One arginine gives this target site much of its character. It is long and positively charged, it sits on a helix, and four residues of the starting binder meet it.

The target is a DUF937 domain-containing protein from an unclassified *Novosphingobium*, and the sequence shown may be one domain of it: MDWLTTLRRSGGINALSRQLGASPADVSAAATALLPALLAGLRQAADTLGEGDAGVQSLVDVLAELGGGQLAADVMGPGPLDTAPGVLLLDRVLGPEVARRAVLVEAERSQGLALELGERVLPALAMLVGGYITARAGGSGAEGSGGLDELGGLRDTLTPDAGDSGADRI

The binder is a nanobody, a single antibody domain that binds mainly through three loops, CDR1 to CDR3. Its starting sequence is: QVQLQESGGGLVQAGGSLRLSCAGSGRITNNFMFAWFRQAPGKEREFVSSIFLSDSSTVYRDSVKGRFTIARDNAANAVYLQMNSLKPEDTAVYYCAAVDLSTREGYWGQGTQVTVSS

Predicted starting complex, target first:
Amino acid sequence: MDWLTTLRRSGGINALSRQLGASPADVSAAATALLPALLAGLRQAADTLGEGDAGVQSLVDVLAELGGGQLAADVMGPGPLDTAPGVLLLDRVLGPEVARRAVLVEAERSQGLALELGERVLPALAMLVGGYITARAGGSGAEGSGGLDELGGLRDTLTPDAGDSGADRI
Amino acid sequence: QVQLQESGGGLVQAGGSLRLSCAGSGRITNNFMFAWFRQAPGKEREFVSSIFLSDSSTVYRDSVKGRFTIARDNAANAVYLQMNSLKPEDTAVYYCAAVDLSTREGYWGQGTQVTVSS
């Protein structure tokens, strides 16, 4: 699934724009620059926690502990936004402070994302994405077969786009 | 194991200059990024500047751009931060940090105090 399209359609880009006082265009550019590293971090965290769908479920449990769907609801709400839960999420997913900040510095270096804008966007973006993941998984606990399908779908959304795989896997 | 040692901090008048040095030891490869952070009392630590060892490209926080210069010293296996046109708001403990970009493992120095009097 294209995360940027999902965030735009859900009103997430506009919510981030409102909460952070940055234009929707600037927020969209920041999300474009930061989503690859954030999603890779989430996938690595899931892989560390377990194999396949079990790892993804363990990641969902960590996100639920951090606030679950409320993470996204807080971003979408009236504000002011408390991004402390987003920083905690980033600590679990991207690593300690220096590693989190290296992500921002690399985005500035490679894509021109203003460092100060990235510093404001990344924690809030993490809350929005983490809350979305948790909300999508929320119904899986009610039905076993539905839960397995949702975990497989969530795992696919975390898989980095390999770009040109050369051979289409159909 | 990577260890970092800062030096060069001190007291300076506004408008003055200081040069901080960060000596790195251990296995440091071209996959590393070196950075300077600073922390004023009661404030969160903030990024100041970085240099990528792979291509020597640099990044600066806007508030120091044009006043601070980060560079590597190939002969000393060190990184330094030349700080010019210092202002009282630059007063902080300055930390050297390094990140192995392939593993995201990070290392911190102990910090060096910079005080800019008005």

Both chains are numbered sequentially, so the nanobody numbers follow no antibody scheme. Structures and mutation effects alike are computed from models of the interface; none has been measured by experiment.

The arginine is target R109. In the starting model, binder D55 forms a salt bridge with it, S57 a hydrogen bond, and F52 and V59 lie against it. Nearby, the target offers a greasy strip (V98, A102, V105, L115) edged with charge (E97, R101, E116). Binder R45 pairs with E97, while M33, F37, F47 and W108 supply hydrophobic contact. Each mutant below is compared with the parent sequence, meaning the best-ranked design up to that point.

## S57→Q/R104→G

What happens when S57 in CDR2 becomes glutamine and R104 in CDR3 becomes glycine? The mutant ranks far lower, and the parent sequence stays. In the parent model, S57 hydrogen-bonds to target R109, while R104 only grazes L94 and A99. With both mutations, the model can no longer place the two proteins together with confidence, so no new contacts can be read. Glycine does remove the whole arginine side chain, but the pair cannot show which mutation does the harm.

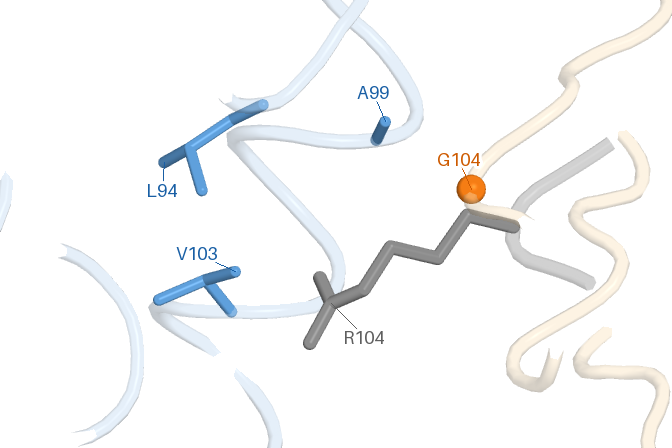
R104→G in close-up, with the old side chain gray, the new one orange and target residues L94, A99 and V103 blue. Each close-up shows one of several predicted models, with close polar atoms joined by dashes; the text goes by what most predictions agree on, which may be fewer bonds.

## S57→D

Can an acidic side chain replace the serine at position 57? Predicted binding is essentially unchanged, so the parent sequence is kept. The hydrogen bond from S57 to target R109 gives way to a salt bridge from D57 to the same residue. Opposite charges suit each other here, but the modelled gain is probably offset elsewhere: V59 no longer rests on R109, for instance.

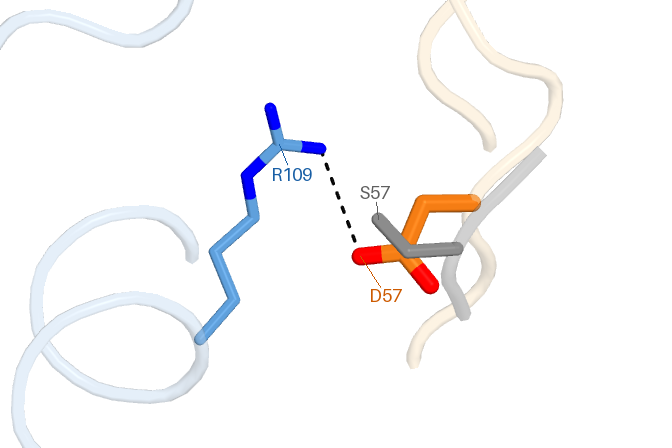
S57→D in close-up, with target residue R109.

## F52→L/D55→E

What if two CDR2 residues change to close relatives, phenylalanine to leucine at 52 and aspartate to glutamate at 55? This mutant is predicted to bind worse, and the parent sequence stays. F52 had covered V105 and R109 on the target; L52 keeps no lasting contact. D55 had a salt bridge with R109; E55, with the same charge on a longer side chain, merely brushes it. The S57 hydrogen bond to R109 disappears too. Losing so much contact around R109 may contribute, though the two mutations cannot be separated.

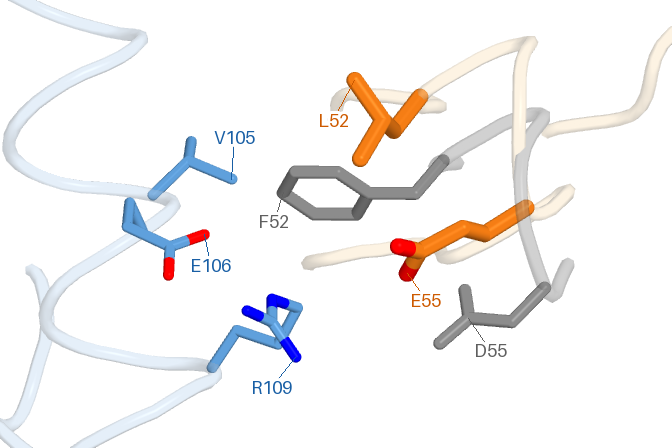
F52→L/D55→E in close-up, with target residues V105, E106 and R109.

## S50→I/S54→F

Do larger hydrophobic side chains help at two CDR2 serines, with isoleucine at 50 and phenylalanine at 54? Predicted binding is greatly reduced, so neither mutation is kept. In the parent model both serines touch the target lightly, S50 at V105 and S54 at R109. The mutant gives no trustworthy arrangement of the complex. Added bulk may be hard to fit in this part of the interface, but the pair leaves open which residue is responsible.

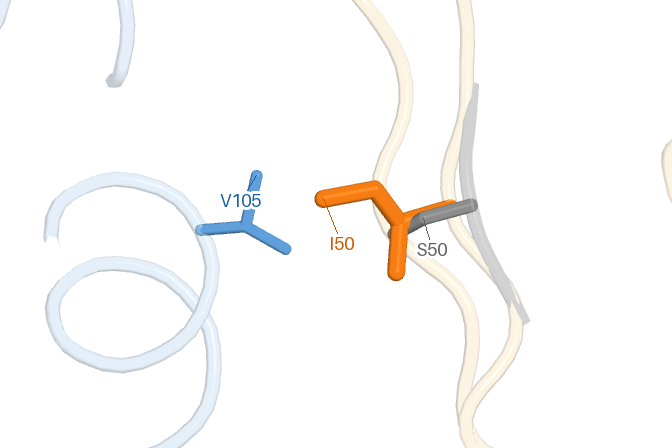
S50→I in close-up, laid onto the parent sequence's pose, with target residue V105.

## S50→D

What does position 50 do when it alone changes, from serine to aspartate? The modelled interaction again gets much weaker, and the parent sequence remains. S50 has only a light contact with target V105, yet this single mutation is enough to cost the model its confident placement. Aspartate is larger than serine and brings a charge towards a hydrophobic valine, a plausible reason for the drop.

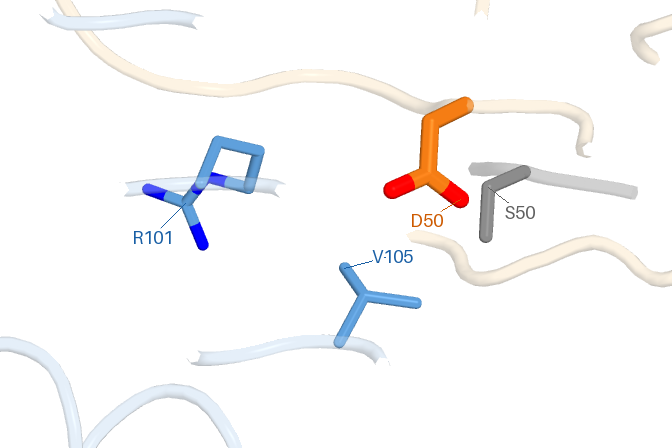
S50→D in close-up, with target residues R101 and V105.

## F52→Y

Does adding a hydroxyl group to the ring at position 52 help? This mutant ranks lower, and F52 stays. Y52 still covers target V105 and R109, and it even gains hydrogen bonds to E106, to both its side chain and its backbone. Elsewhere, the backbone hydrogen bond from binder R45 to R101 is lost, as is the packing of R61 against E116. The listed contacts do not clearly explain the result; it is a reminder that more hydrogen bonds need not mean a better predicted binder.

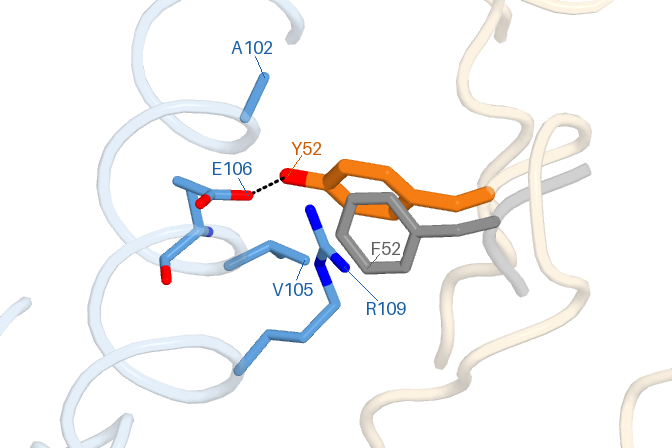
F52→Y in close-up, with target residues A102, V105, E106 and R109.

## V59→T/L101→I

What follows when V59 in CDR2 becomes threonine and L101 in CDR3 becomes isoleucine? Predicted binding is improved, and both mutations enter the parent sequence. V59 had lain against target V105, E108 and R109; T59 keeps V105 and turns to L115 instead. I101 touches A102 as lightly as L101 did. M33 and F47 now also pack against R101, although S57 loses its hydrogen bond to R109. The shift towards hydrophobic L115 may help, but the credit belongs to the pair.

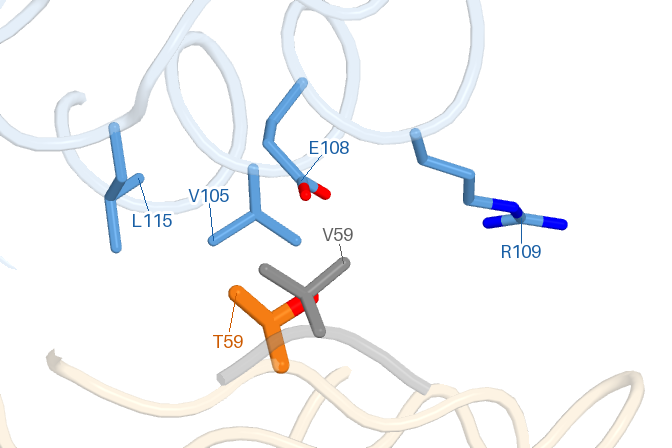
V59→T in close-up, with target residues V105, E108, R109 and L115.

## F52→A

How does the new parent sequence respond when F52 is cut back to alanine? It is predicted to bind worse, so phenylalanine stays. The ring had covered target V105 and R109, whereas A52 only skims R109. W108 also lets go of E97. In this parent sequence, the lost hydrophobic surface is a reasonable suspect.

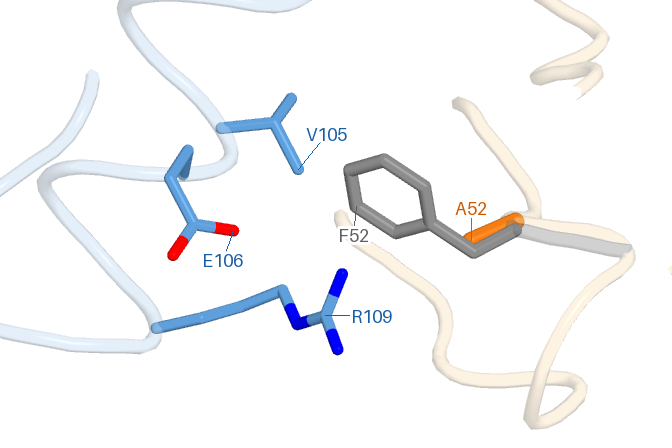
F52→A in close-up, with target residues V105, E106 and R109.

## A98→L/R104→S

Can CDR3 take a bigger side chain at 98, leucine for alanine, together with a smaller one at 104, serine for arginine? The mutant ranks far lower, and neither mutation is adopted. Before the change, A98 lightly touches target V98 and R104 rests against A99. Afterwards the model has no reliable placement to offer. Serine lacks arginine's length and charge, which may matter, but leucine's added bulk could be at fault as well.

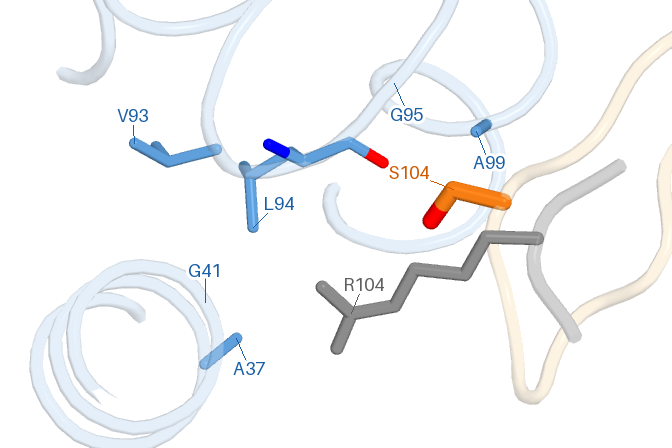
R104→S in close-up, laid onto the parent sequence's pose, with target residues A37, G41, V93, L94, G95 and A99.

## F52→Y/T59→N

What if tyrosine at 52 is combined with asparagine at 59? Predicted binding is much weaker, and the parent sequence is unchanged. F52 had covered target V105 and R109, and T59 had sat against V105 and L115. No dependable pose remains to show what replaces those contacts. Asparagine's polar amide may suit two hydrophobic neighbors poorly, though tyrosine changes at the same time.

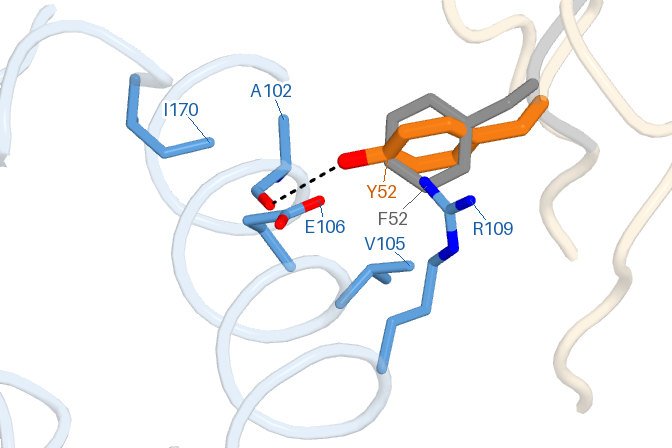
F52→Y in close-up, with target residues A102, V105, E106, R109 and I170.

## G106→Q

What does a long polar side chain do at position 106 in CDR3, where glycine has none? The modelled interaction gets far stronger, and Q106 joins the parent sequence. G106 had only skimmed target P96 and V98. The glutamine side chain packs against both and hydrogen-bonds to the backbone of E97 and V98. R104 also gains hydrogen bonds, to Q44 and to the backbone of V93. As this is a single mutation, the gain is its own, and the likely reason is that an amide can satisfy exposed polar backbone groups.

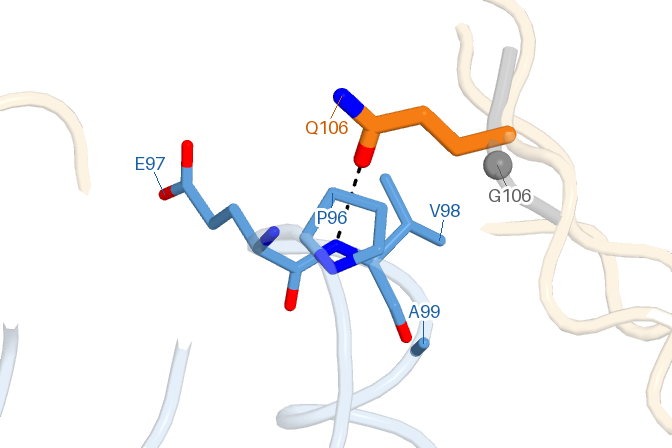
G106→Q in close-up, with target residues P96, E97, V98 and A99.

## N31→E/S102→Y

Do glutamate at CDR1 position 31 and tyrosine at CDR3 position 102 change anything? Predicted binding stays about the same, and neither mutation is taken up. N31 has no lasting contact with the target, and neither does E31. S102 lightly touches R169, and Y102 loses even that. Positions with so little contact probably have little to give or lose.

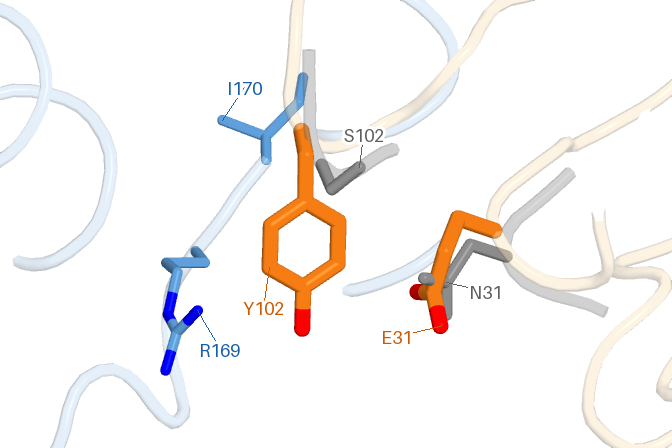
N31→E/S102→Y in close-up, with target residues R169 and I170.

## F52→Y/T59→Q

With Q106 in place, how does tyrosine at 52 fare alongside glutamine at 59? This mutant is predicted to bind worse, and the parent sequence holds. Y52 covers target V105 and R109 just as F52 did. Q59 keeps V105 but exchanges hydrophobic L115 for charged E108, and M33 loses its packing on R101. Leaving L115 may hurt, but the pair does not isolate position 59.

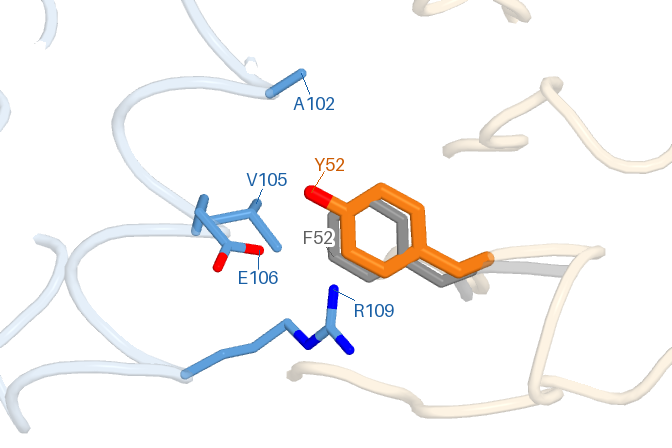
F52→Y in close-up, with target residues A102, V105, E106 and R109.

## F52→T/T59→A

What if both CDR2 positions become small, with threonine at 52 and alanine at 59? Predicted binding is stronger, and the pair enters the parent sequence. T52 only grazes target V105 where F52 had covered V105 and R109. A59 still packs on V105 but leaves L115, and D55 loses its salt bridge with R109. In return, D62 packs on E116 and hydrogen-bonds to it through its backbone. These contacts do not fully explain the gain, especially as F52→A alone ranked lower in an earlier parent sequence.

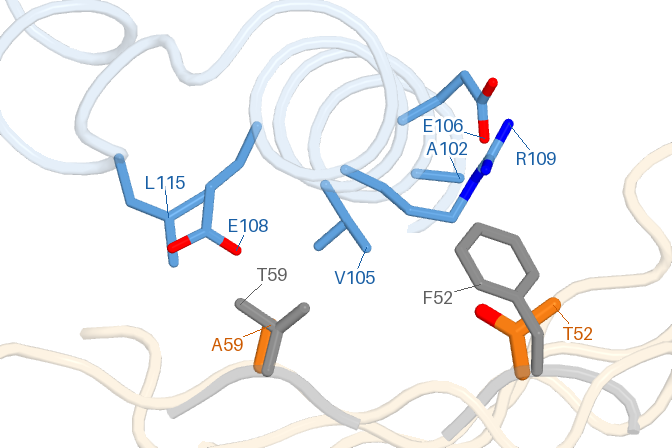
F52→T/T59→A in close-up, with target residues A102, V105, E106, E108, R109 and L115.

## I101→V/R104→F

Can CDR3 exchange isoleucine for valine at 101 and arginine for phenylalanine at 104? The mutant ranks far lower, and both original residues stay. V101 touches target A102 as lightly as I101 did. R104 had hydrogen-bonded to Q44 and to the backbone of V93 and L94, while packing on L94 and A99; F104 keeps only A99. Phenylalanine's side chain cannot form arginine's hydrogen bonds, which probably accounts for much of the drop.

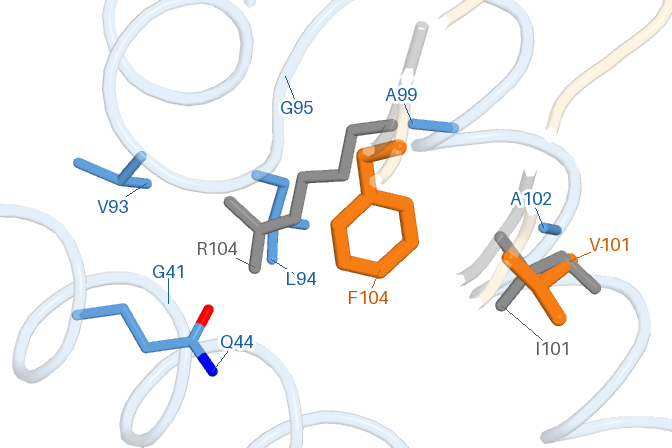
R104→F/I101→V in close-up, with target residues G41, Q44, V93, L94, G95, A99 and A102.

## What this target wants

The best-ranked design carries F52→T, V59→A, L101→I and G106→Q, and its predicted binding is far stronger than the starting design's: QVQLQESGGGLVQAGGSLRLSCAGSGRITNNFMFAWFRQAPGKEREFVSSITLSDSSTAYRDSVKGRFTIARDNAANAVYLQMNSLKPEDTAVYYCAAVDISTREQYWGQGTQVTVSS

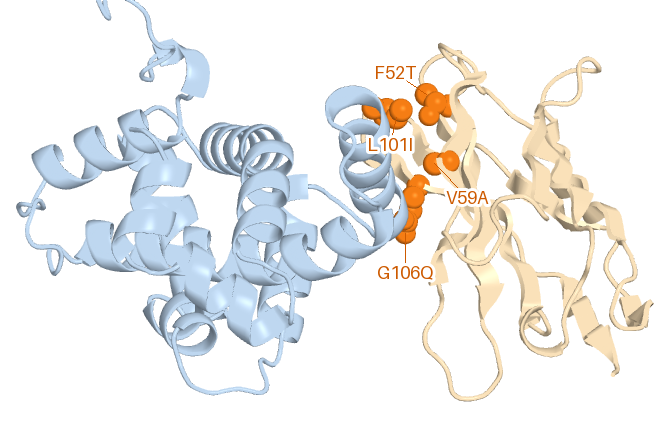
The whole final complex, with the target pale blue, the binder pale orange and the side chains that differ from the start as orange spheres.

The predictions most clearly favor a long polar side chain at binder position 106, where glutamine reaches the backbone of target E97 and V98. They also favor arginine at 104, beside Q44, V93 and L94. Glycine, serine and phenylalanine there all came with large drops, though each had a companion mutation.

Position 50 appears to need a small residue: aspartate alone was harmful, as was isoleucine alongside S54→F. Position 59 seems to prefer something small against V105. Threonine and alanine appeared in improved pairs, asparagine and glutamine in weaker ones, always with a second mutation.

Position 52 gives no simple rule. Tyrosine and alanine each lowered the ranking alone, yet threonine rose with A59, so it is best judged together with its neighbors.

Around these positions, M33, F37, F47 and W108 provide hydrophobic contact, and R45 keeps its salt bridge with E97. None of them was mutated, so their importance is inferred from the models.

R109, so prominent at the start, has no major contact in the final model. Its salt bridge and hydrogen bonds look dispensable in this setting. The predictions therefore favor securing the E97–V98 backbone and the V105 surface first, while avoiding bulk or charge at position 50 and the loss of R104.